# Design review: a minibinder against a pyridoxamine 5'-phosphate oxidase N-terminal domain-containing protein

The target is a pyridoxamine 5'-phosphate oxidase N-terminal domain-containing protein.

Target sequence: MAIRPDDLSEAALEFMRVRHLATLTTLRADGSPHVVPVGFTWDPASGLARVITSGSSAKARHAASGRRAVLCQVDGARWLSLEGRSRVLDDPASVADAVERYTLRYRPPRVNPERVVIAIEVDRILGNV

Starting binder: MAKLSDFELDDLAEDFAAAFYLQNPKGDPALLEKLVARIKARLSPSEKKEFEKYVKEYVEEFR

Predicted structure:
């Protein structure tokens, strides 16, 4: 069932608020998919999903090209897929904001001077919660 | 296995730790240690130290 990003139910918002990891799909230059497990945060106010990682990681390099990415969170029969255009943010304010959001959902991340943010401008949501 | 850069060791450690805790939210870090033993056996002593450092950091991040 397709859901507009600004029309998520309270159950869907809670599903993404509690601690749970997900998969991130990014696309290589040749269009082939790369899929790895990640943590992420969802901000309904901005419509952004954020993944923190090292700038040298495969997922960050793929996202820097601006191709589409997908986050999929699954827990039993409940699942959400967040789809949108990806980009990488590396300015200190964006990284600090993402780390703060991550810490509220998960544990404080390690200190990492190479940290960047994969931001997904979500324009399509699928799932059932 | 070809020699791995520090970036590749970091990336590998992140992926293994996140995959483990995706499937085992309350998992015992000792089990993850056993699961990565095959990779560690193929690393040089210096690569192994860096990989083990990264794995410990990501366990704290994802557990």
């Amino acid at each position: 069932m397709a859901i507009r990003p600004d029309d998520l139910s309270e159950a869907a918002l809670e599903f993404m608020r509690v601690r749970h990891l997900a998969t991130l799909t990014t696309l290589r230059a040749d269009g082939s998919p790369h899929v790895v497990p990640v943590g992420f945060t969802w901000d309904p106010a901005s419509g952004l999903a954020r993944v923190i990682t090292s700038g040298s990681s495969a997922k960050a390099r793929h996202a820097a090209s601006g191709r589409r990415a997908v986050l999929c969170q699954v827990d039993g029969a409940r699942w959400l897929s967040l789809e949108g255009r990806s980009r990488v943010l590396d300015d200190p304010a964006s990284v600090a904001d993402a780390v703060e959001r991550y810490t509220l959902r998960y544990r404080p991340p390690r200190v990492n001077p190479e940290r960047v943010v994969i931001a997904i401008e979500v324009d399509r949501i699928l799932g059932n919660v | 296995m070809a020699k791995l850069s520090d970036f590749e060791l970091d990336d590998l450690a992140e992926d293994f730790a996140a995959a483990f805790y995706l499937q085992n939210p309350k998992g015992d870090p000792a089990l993850l240690e056993k699961l990565v033993a095959r990779i560690k056996a193929r690393l040089s002593p210096s690569e192994k130290k860096e990989f083990e450092k990264y794995v410990k950091e990501y366990v704290e991040e994802f557990r």

All structures and binding effects described here are computed predictions rather than measurements.

## 1. p.Arg63Asn

The binder's last residue, Arg63, lies against target Arg107. Introduced into the binder, p.Arg63Asn lowers the predicted affinity, and the starting sequence remains the incumbent. The variant cannot be placed reliably on the target. Asparagine may be too short to reach along Arg107.

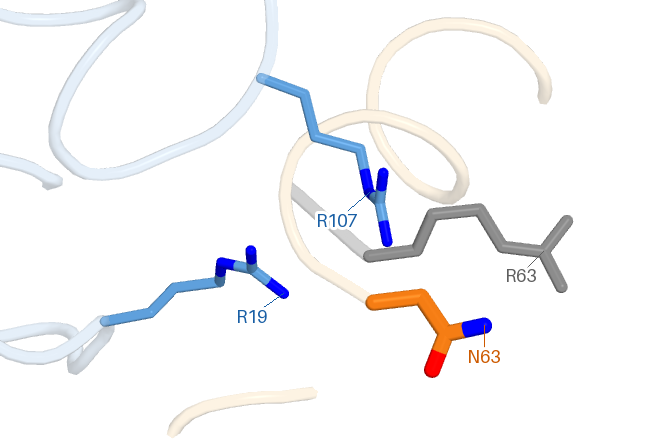
The p.Arg63Asn change near target Arg19 and Arg107, with the old side chain gray, the new one orange and target residues blue. Only one of the repeated predictions is pictured each time, with dashes for its possible hydrogen bonds; the text goes by what most predictions agree on, which may be fewer bonds.

## 2. p.Asp11Trp

Asp11, in binder helix 1, touches target Ser57, hydrogen-bonds to the Ala58 backbone and forms a salt bridge with Lys59. With p.Asp11Trp in place, the binder is predicted to bind far more loosely, and the change is dropped. No dependable complex emerges. The indole ring is probably too bulky for a site so close to the target's backbone.

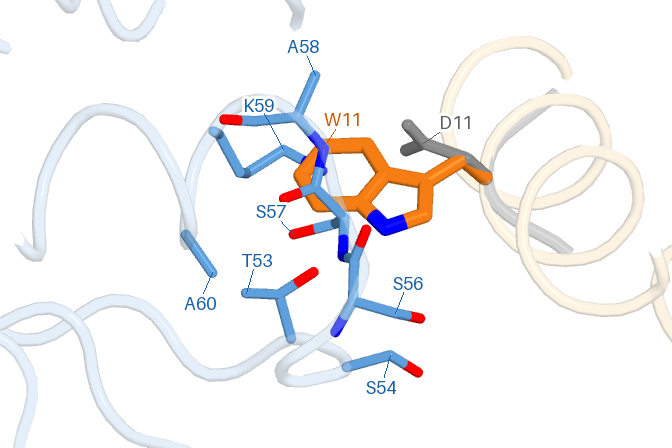
The p.Asp11Trp variant laid onto the earlier pose, near target Ser57, Ala58 and Lys59.

## 3. p.Asp15Arg, p.Leu22Ile and p.Arg63Lys

In helix 1, binder Asp15 contacts target Val36 and pairs with Lys59, while binder Leu22 meets target Leu21. The binder's Arg63 rests on target Arg107. Together, these changes make predicted binding far weaker, and none is kept. The binding mode is unresolved and no single change can be blamed, although arginine facing target Lys59 would plausibly be repelled.

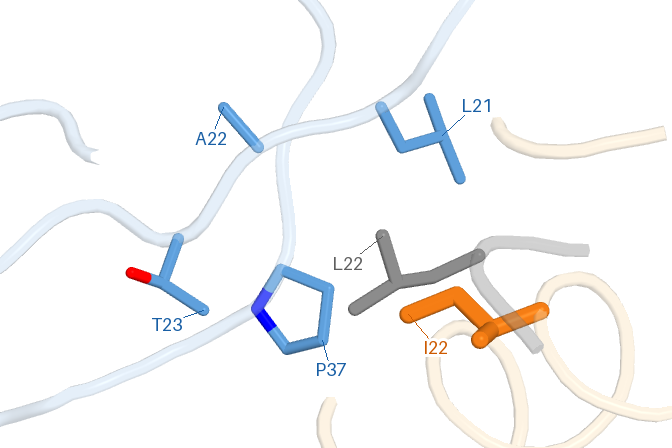
The p.Leu22Ile change beside target Leu21, Ala22, Thr23 and Pro37.

## 4. p.Glu14Leu

Glu14, in binder helix 1, hydrogen-bonds to target Thr53 and forms a salt bridge with Lys59. Next to the incumbent, the p.Glu14Leu variant is predicted to bind worse and is set aside. Its contacts are uncertain, but a hydrocarbon side chain can supply neither polar interaction, which likely explains the loss.

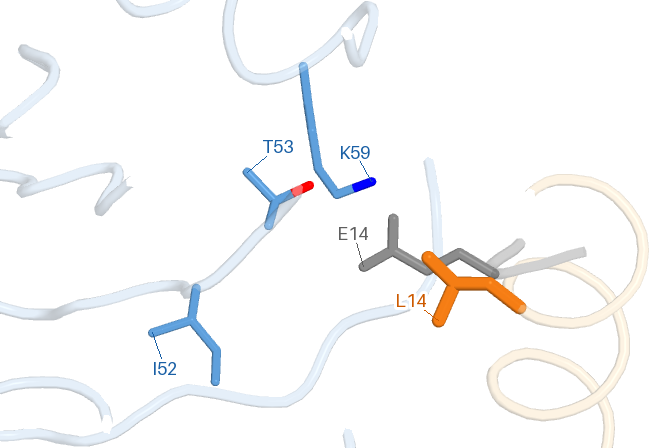
The p.Glu14Leu change with target Ile52, Thr53 and Lys59.

## 5. p.Glu57Lys

Glu57, in binder helix 3, lies along target Arg110 and pairs with its charge. Bearing p.Glu57Lys, the binder has about the same predicted binding strength, so the incumbent stays.

Lys57 finds no lasting partner. Binder Asp10 also loses its bonds to target Ser54 and Arg110, and binder Asp11 its salt bridge to target Lys59. Meanwhile, binder Ala19, Leu22 and Gln23 gain contacts with target Pro37, Tyr106 and Leu21, respectively. The new packing may offset the lost polar interactions.

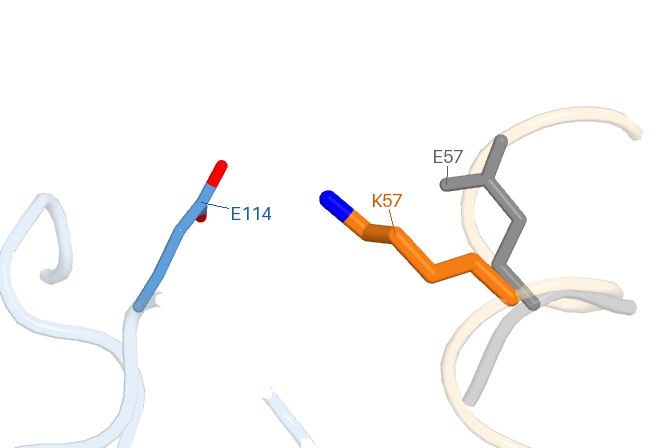
The p.Glu57Lys change near target Glu114, with the old binder laid onto the new pose.

## 6. p.Tyr58Trp

Tyr58, in binder helix 3, both rests against and hydrogen-bonds to target Arg110. The modelled grip of the p.Tyr58Trp variant neither tightens nor loosens appreciably, and tyrosine is retained.

Tryptophan keeps the packing without the hydrogen bond, suggesting that either ring can cover the arginine. Binder Glu61 and Arg63 gain backbone hydrogen bonds to target Arg19, and Glu61 gains a hydrogen bond to target Tyr102. These may balance losses in helix 1, where binder Phe7, Asp10 and Asp11 give up contacts with target Ser56, Ser54 and Ser57, respectively.

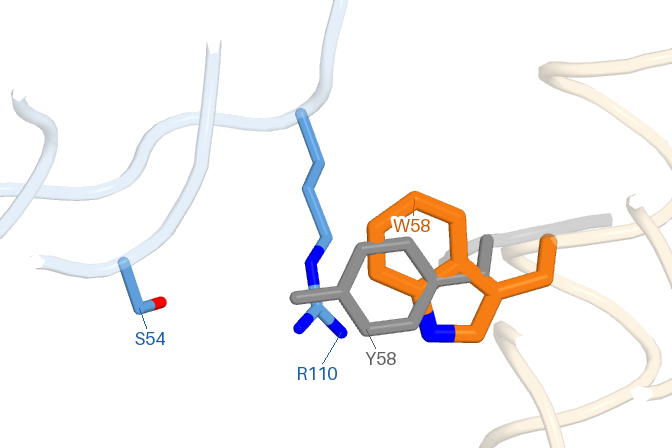
The p.Tyr58Trp change with target Ser54 and Arg110.

## 7. p.Asp15Phe, p.Glu57Asp and p.Tyr58Asn

Binder Asp15 engages target Val36 and Lys59, while binder Glu57 and Tyr58 hold target Arg110. Introduced together, the changes severely compromise predicted affinity and are discarded. The model offers no trustworthy arrangement. Removing an acid from beside Lys59 and shortening two partners of Arg110 could each contribute.

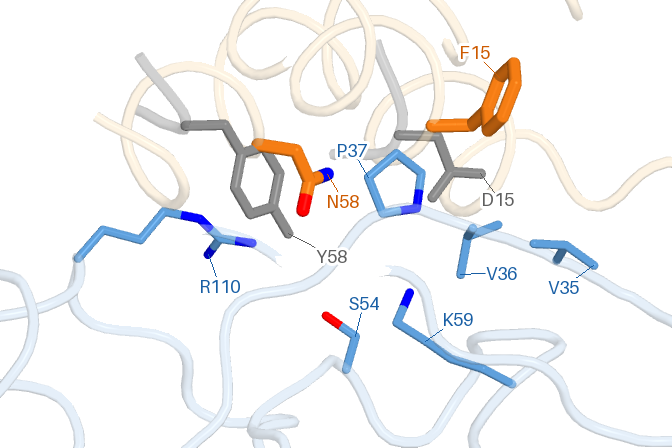
The p.Asp15Phe and p.Tyr58Asn changes near target Val36, Lys59 and Arg110.

## 8. p.Ala18Asp, p.Pro25Gly and p.Glu60Lys

Binder Ala18, in helix 1, sits against target Pro37, and the binder's loop residue Pro25 grazes target Arg19. Binder Glu60, in helix 3, holds target Arg107 through a salt bridge and a backbone hydrogen bond. Once all three changes are made, the binder is expected to bind far more loosely, and the incumbent stands.

The variant's position is unclear. A charge pressed against proline and a lysine facing arginine are both plausible liabilities, and glycine may loosen the loop, but the effects cannot be separated.

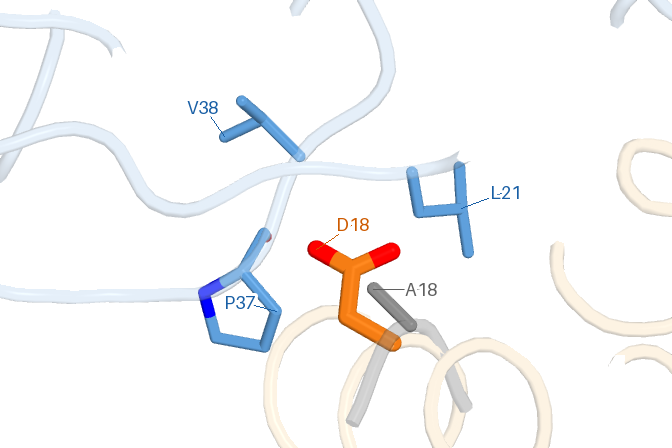
The p.Ala18Asp change, with the variant laid onto the earlier pose, near target Leu21, Pro37 and Val38.

## 9. p.Glu61Gln

Glu61, in binder helix 3, nestles against target Tyr102 and Pro109. It makes a backbone hydrogen bond to Tyr102, bonds to the target's backbone at Arg110 and forms a salt bridge with Arg115. The p.Glu61Gln change makes predicted binding far stronger, and this design becomes the incumbent.

Glutamine preserves the packing and the Arg110 bond, though the salt bridge and the Tyr102 bond are absent from this model. Binder Ala19 gains contact with target Pro37. The contacts alone do not explain so large a gain; a neutral amide may be cheaper to remove from water than a carboxylate.

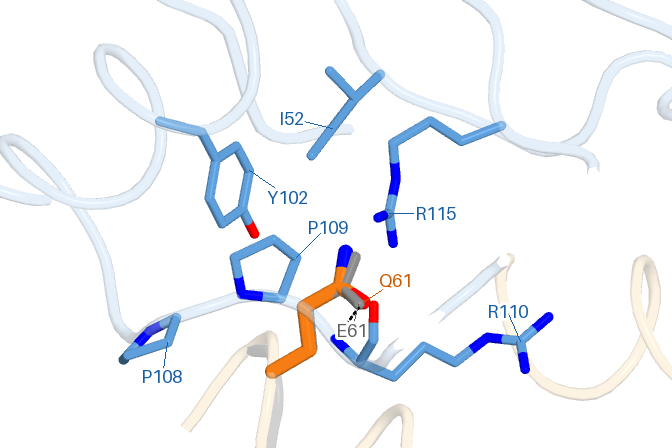
The p.Glu61Gln change among target Tyr102, Pro109, Arg110 and Arg115.

## 10. p.Arg63Lys

Binder Arg63 now makes a backbone hydrogen bond to target Arg19 as well as touching Arg107. Next to the incumbent, the p.Arg63Lys variant is predicted to bind about equally well, and arginine stays. Lysine reproduces both contacts. Given the earlier asparagine result, a long, basic side chain seems to suit this position.

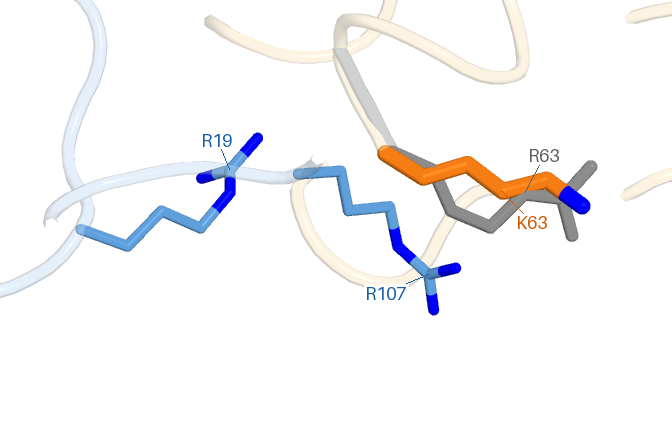
The p.Arg63Lys change with target Arg19 and Arg107.

## 11. p.Glu14Lys

This change reverses the charge of binder Glu14, the partner of target Thr53 and Lys59. Bearing p.Glu14Lys, the binder is predicted to bind far less strongly, so glutamate remains. No reliable contacts can be read. Leucine only removes the attraction to Lys59, whereas lysine probably adds repulsion.

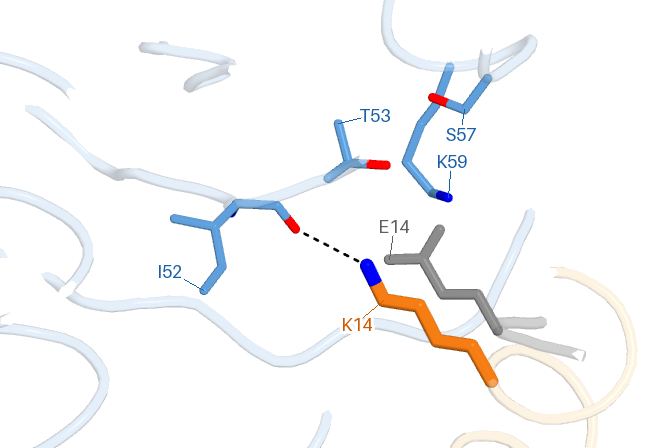
The p.Glu14Lys change near target Ile52, Thr53, Ser57 and Lys59.

## 12. p.Leu22Phe, p.Glu60Gln and p.Gln61Glu

Binder Leu22 touches target Leu21, binder Glu60 pairs with target Arg107, and binder Gln61 contacts target Tyr102, Pro109 and the Arg110 backbone. The modelled grip of this variant loosens greatly, and it is rejected.

Phe22 spreads across target Leu21, Ala22, Thr23 and Pro37, and binder Glu61 adds a hydrogen bond to target Tyr102. However, Gln60 only brushes target Arg107, and binder Tyr54 and Arg63 lose their packing against target Arg110 and Arg107, respectively. Undoing p.Glu61Gln probably accounts for part of the decline, and the lost salt bridge may add to it.

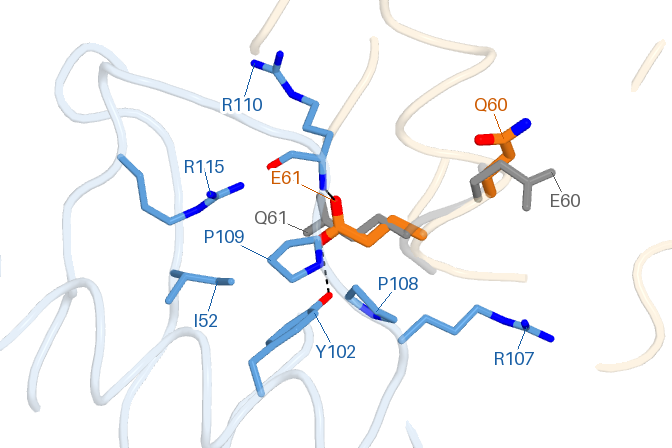
The p.Gln61Glu and p.Glu60Gln changes near target Tyr102, Arg107, Pro109 and Arg110.

## 13. p.Asp11Ile, p.Glu60Gln and p.Gln61Met

In the incumbent, binder Asp11 touches target Ser57 and bonds to the Ala58 backbone. Binder Glu60 holds target Arg107, and binder Gln61 meets target Tyr102, Pro109 and Arg110. Introduced together, these changes give a much lower predicted affinity and are not carried forward.

The complex is too uncertain to inspect. Methionine cannot reproduce the amide's hydrogen bonding, branched isoleucine may crowd its site, and Arg107 loses an acidic partner; any of these could matter.

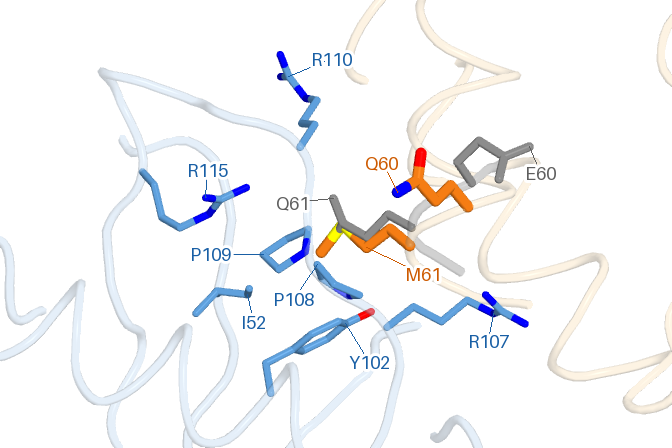
The p.Gln61Met and p.Glu60Gln changes near target Tyr102, Arg107, Pro109 and Arg110.

## 14. p.Leu22Thr

Binder Leu22 makes a hydrophobic contact with target Leu21. Once p.Leu22Thr is in place, the binder is predicted to bind much more loosely, and leucine is kept. Threonine still reaches Leu21, but binder Ala19 loses contact with target Pro37. A smaller, more polar side chain probably covers this nonpolar patch less well.

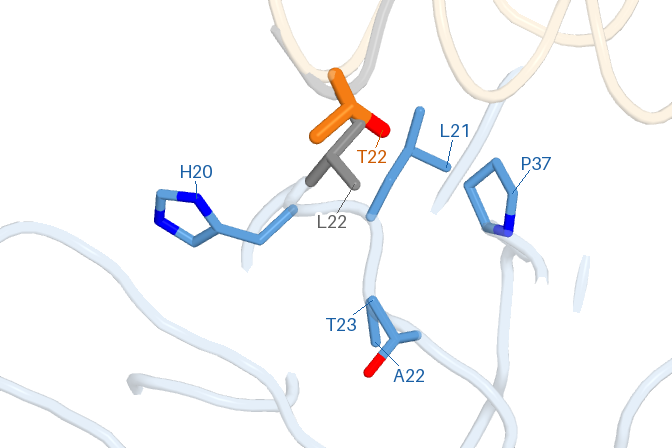
The p.Leu22Thr change beside target Leu21, Ala22, Thr23 and Pro37.

## 15. p.Asp15Asn, p.Glu57Phe and p.Arg63Lys

Binder Asp15 and Glu57 form salt bridges with target Lys59 and Arg110, respectively, and binder Arg63 contacts target Arg19 and Arg107. The combined changes make computed binding far weaker, leaving the incumbent in place.

Asn15 retains a contact with target Val36 and Phe57 lies against target Arg110 and Asn112, but both salt bridges vanish. Lys63 scarcely reaches target Arg107. Target Arg110 also loses its packing with binder Tyr54 and its backbone bond to binder Gln61. Lost charge pairing is a reasonable explanation, though no change is isolated.

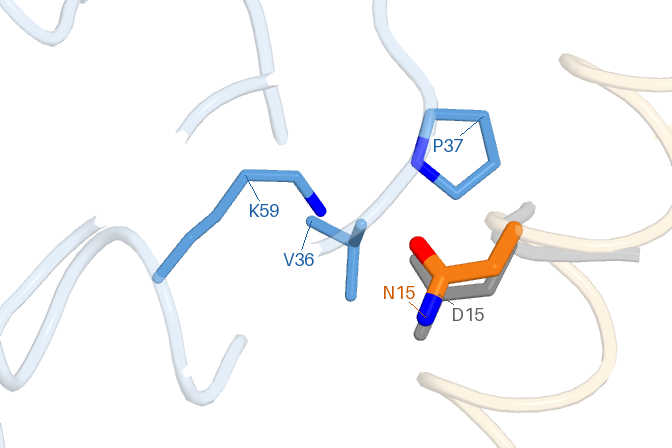
The p.Asp15Asn change with target Val36, Pro37 and Lys59.

## 16. p.Asp11Ser

Binder Asp11 contacts target Ser57 and the Ala58 backbone, but in the incumbent it lacks its original salt bridge to Lys59. Next to that design, the p.Asp11Ser variant is predicted to bind better, and it becomes the incumbent.

Serine only skims target Ser57, so added contacts do not explain the gain. Since tryptophan and the isoleucine-containing design both fare poorly, a small residue may simply let helix 1 settle more easily.

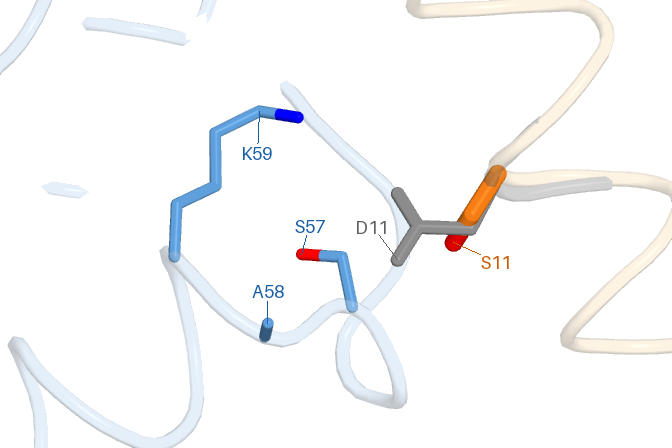
The p.Asp11Ser change with target Ser57, Ala58 and Lys59.

## 17. p.Glu57Lys

Binder Glu57 still lies along target Arg110 in a salt bridge, now in a binder carrying Ser11 and Gln61. Bearing p.Glu57Lys, this binder is predicted to bind far less strongly, and the change is dropped.

No convincing placement is found. Repulsion from Arg110 is a likely cost. The same change is tolerated in design 5, where contacts rearrange, so that compensation may be unavailable in this background.

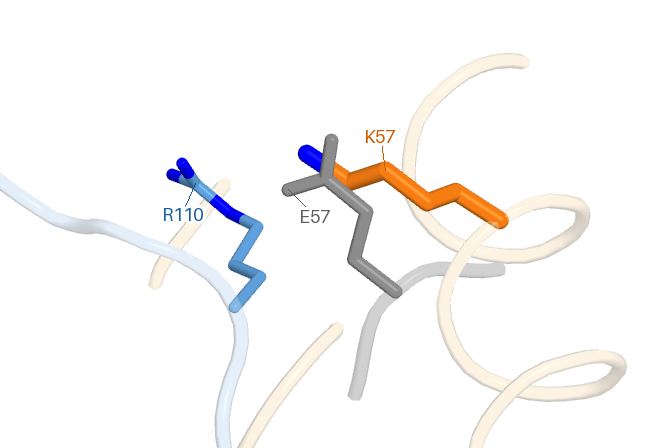
The p.Glu57Lys change beside target Arg110.

## 18. p.Phe7Ser, p.Lys48Arg and p.Glu50Thr

Phe7, in binder helix 1, leans on target Ser56, while Lys48 and Glu50, in binder helix 3, have no consistent target partners. The predicted grip of this variant tightens, and all three changes are adopted.

Ser7 makes only glancing contact with target Ser56, and binder Arg48 and Thr50 remain unengaged. Binder Asp10 now lies near the like-charged target Glu114. These contacts do not account for the improvement, and no single change can take the credit.

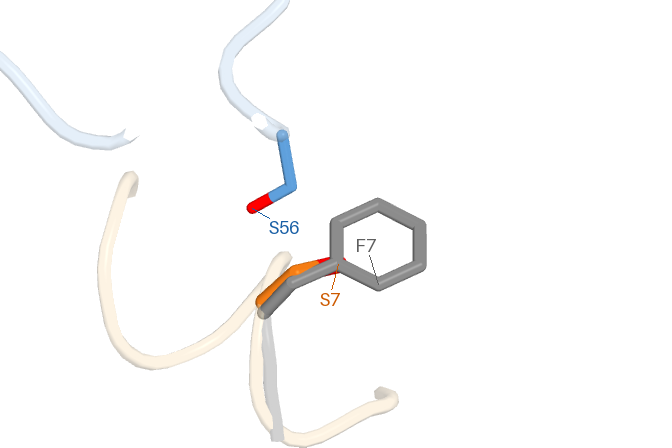
The p.Phe7Ser change beside target Ser56.

## The resulting binder

Design 18 is the best overall, carrying p.Phe7Ser, p.Asp11Ser, p.Lys48Arg, p.Glu50Thr and p.Glu61Gln. It is predicted to bind far better than the starting binder, and its interface is modelled with confidence.

Final sequence: MAKLSDSELDSLAEDFAAAFYLQNPKGDPALLEKLVARIKARLSPSERKTFEKYVKEYVEQFR

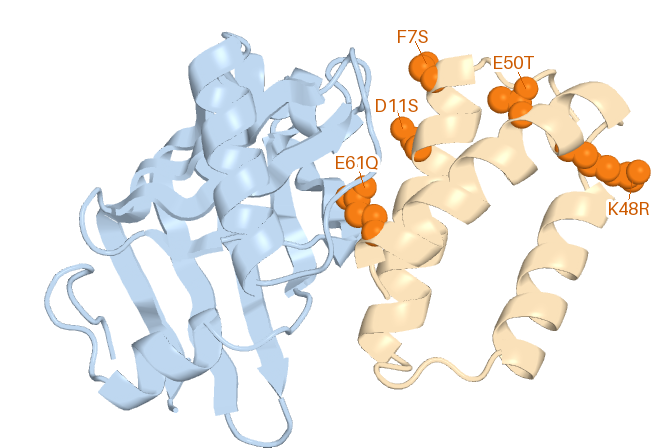
The whole final complex, with the target pale blue, the binder pale orange and side chains that differ from the start as orange spheres.

## What this target wants from a binder

The predictions favor acids facing the target's basic residues: binder Glu14 and Asp15 at target Lys59, binder Asp10 and Glu57 at target Arg110, and binder Glu60 at target Arg107. Single changes support Glu14 and, depending on background, Glu57; the others rest on contacts or combined changes. Binder position 61 is the exception, where neutral glutamine against target Tyr102, Pro109 and the Arg110 backbone is strongly preferred to glutamate.

The favored models cover target Leu21 and Pro37 with nonpolar binder residues Ala18, Ala19, Leu22 and Phe62. Binder Tyr54 and Tyr58 lie against target Arg110, with tryptophan tolerated at 58. Small serine suits binder position 11, and either arginine or lysine suits 63.

The predictions argue against bulk at binder position 11, leucine or lysine at 14, threonine at 22 and asparagine at 63. Lysine at 57 is risky, and designs that remove the acid at 15 or 60, or add one at 18, all fare poorly, although those changes are only seen in combination.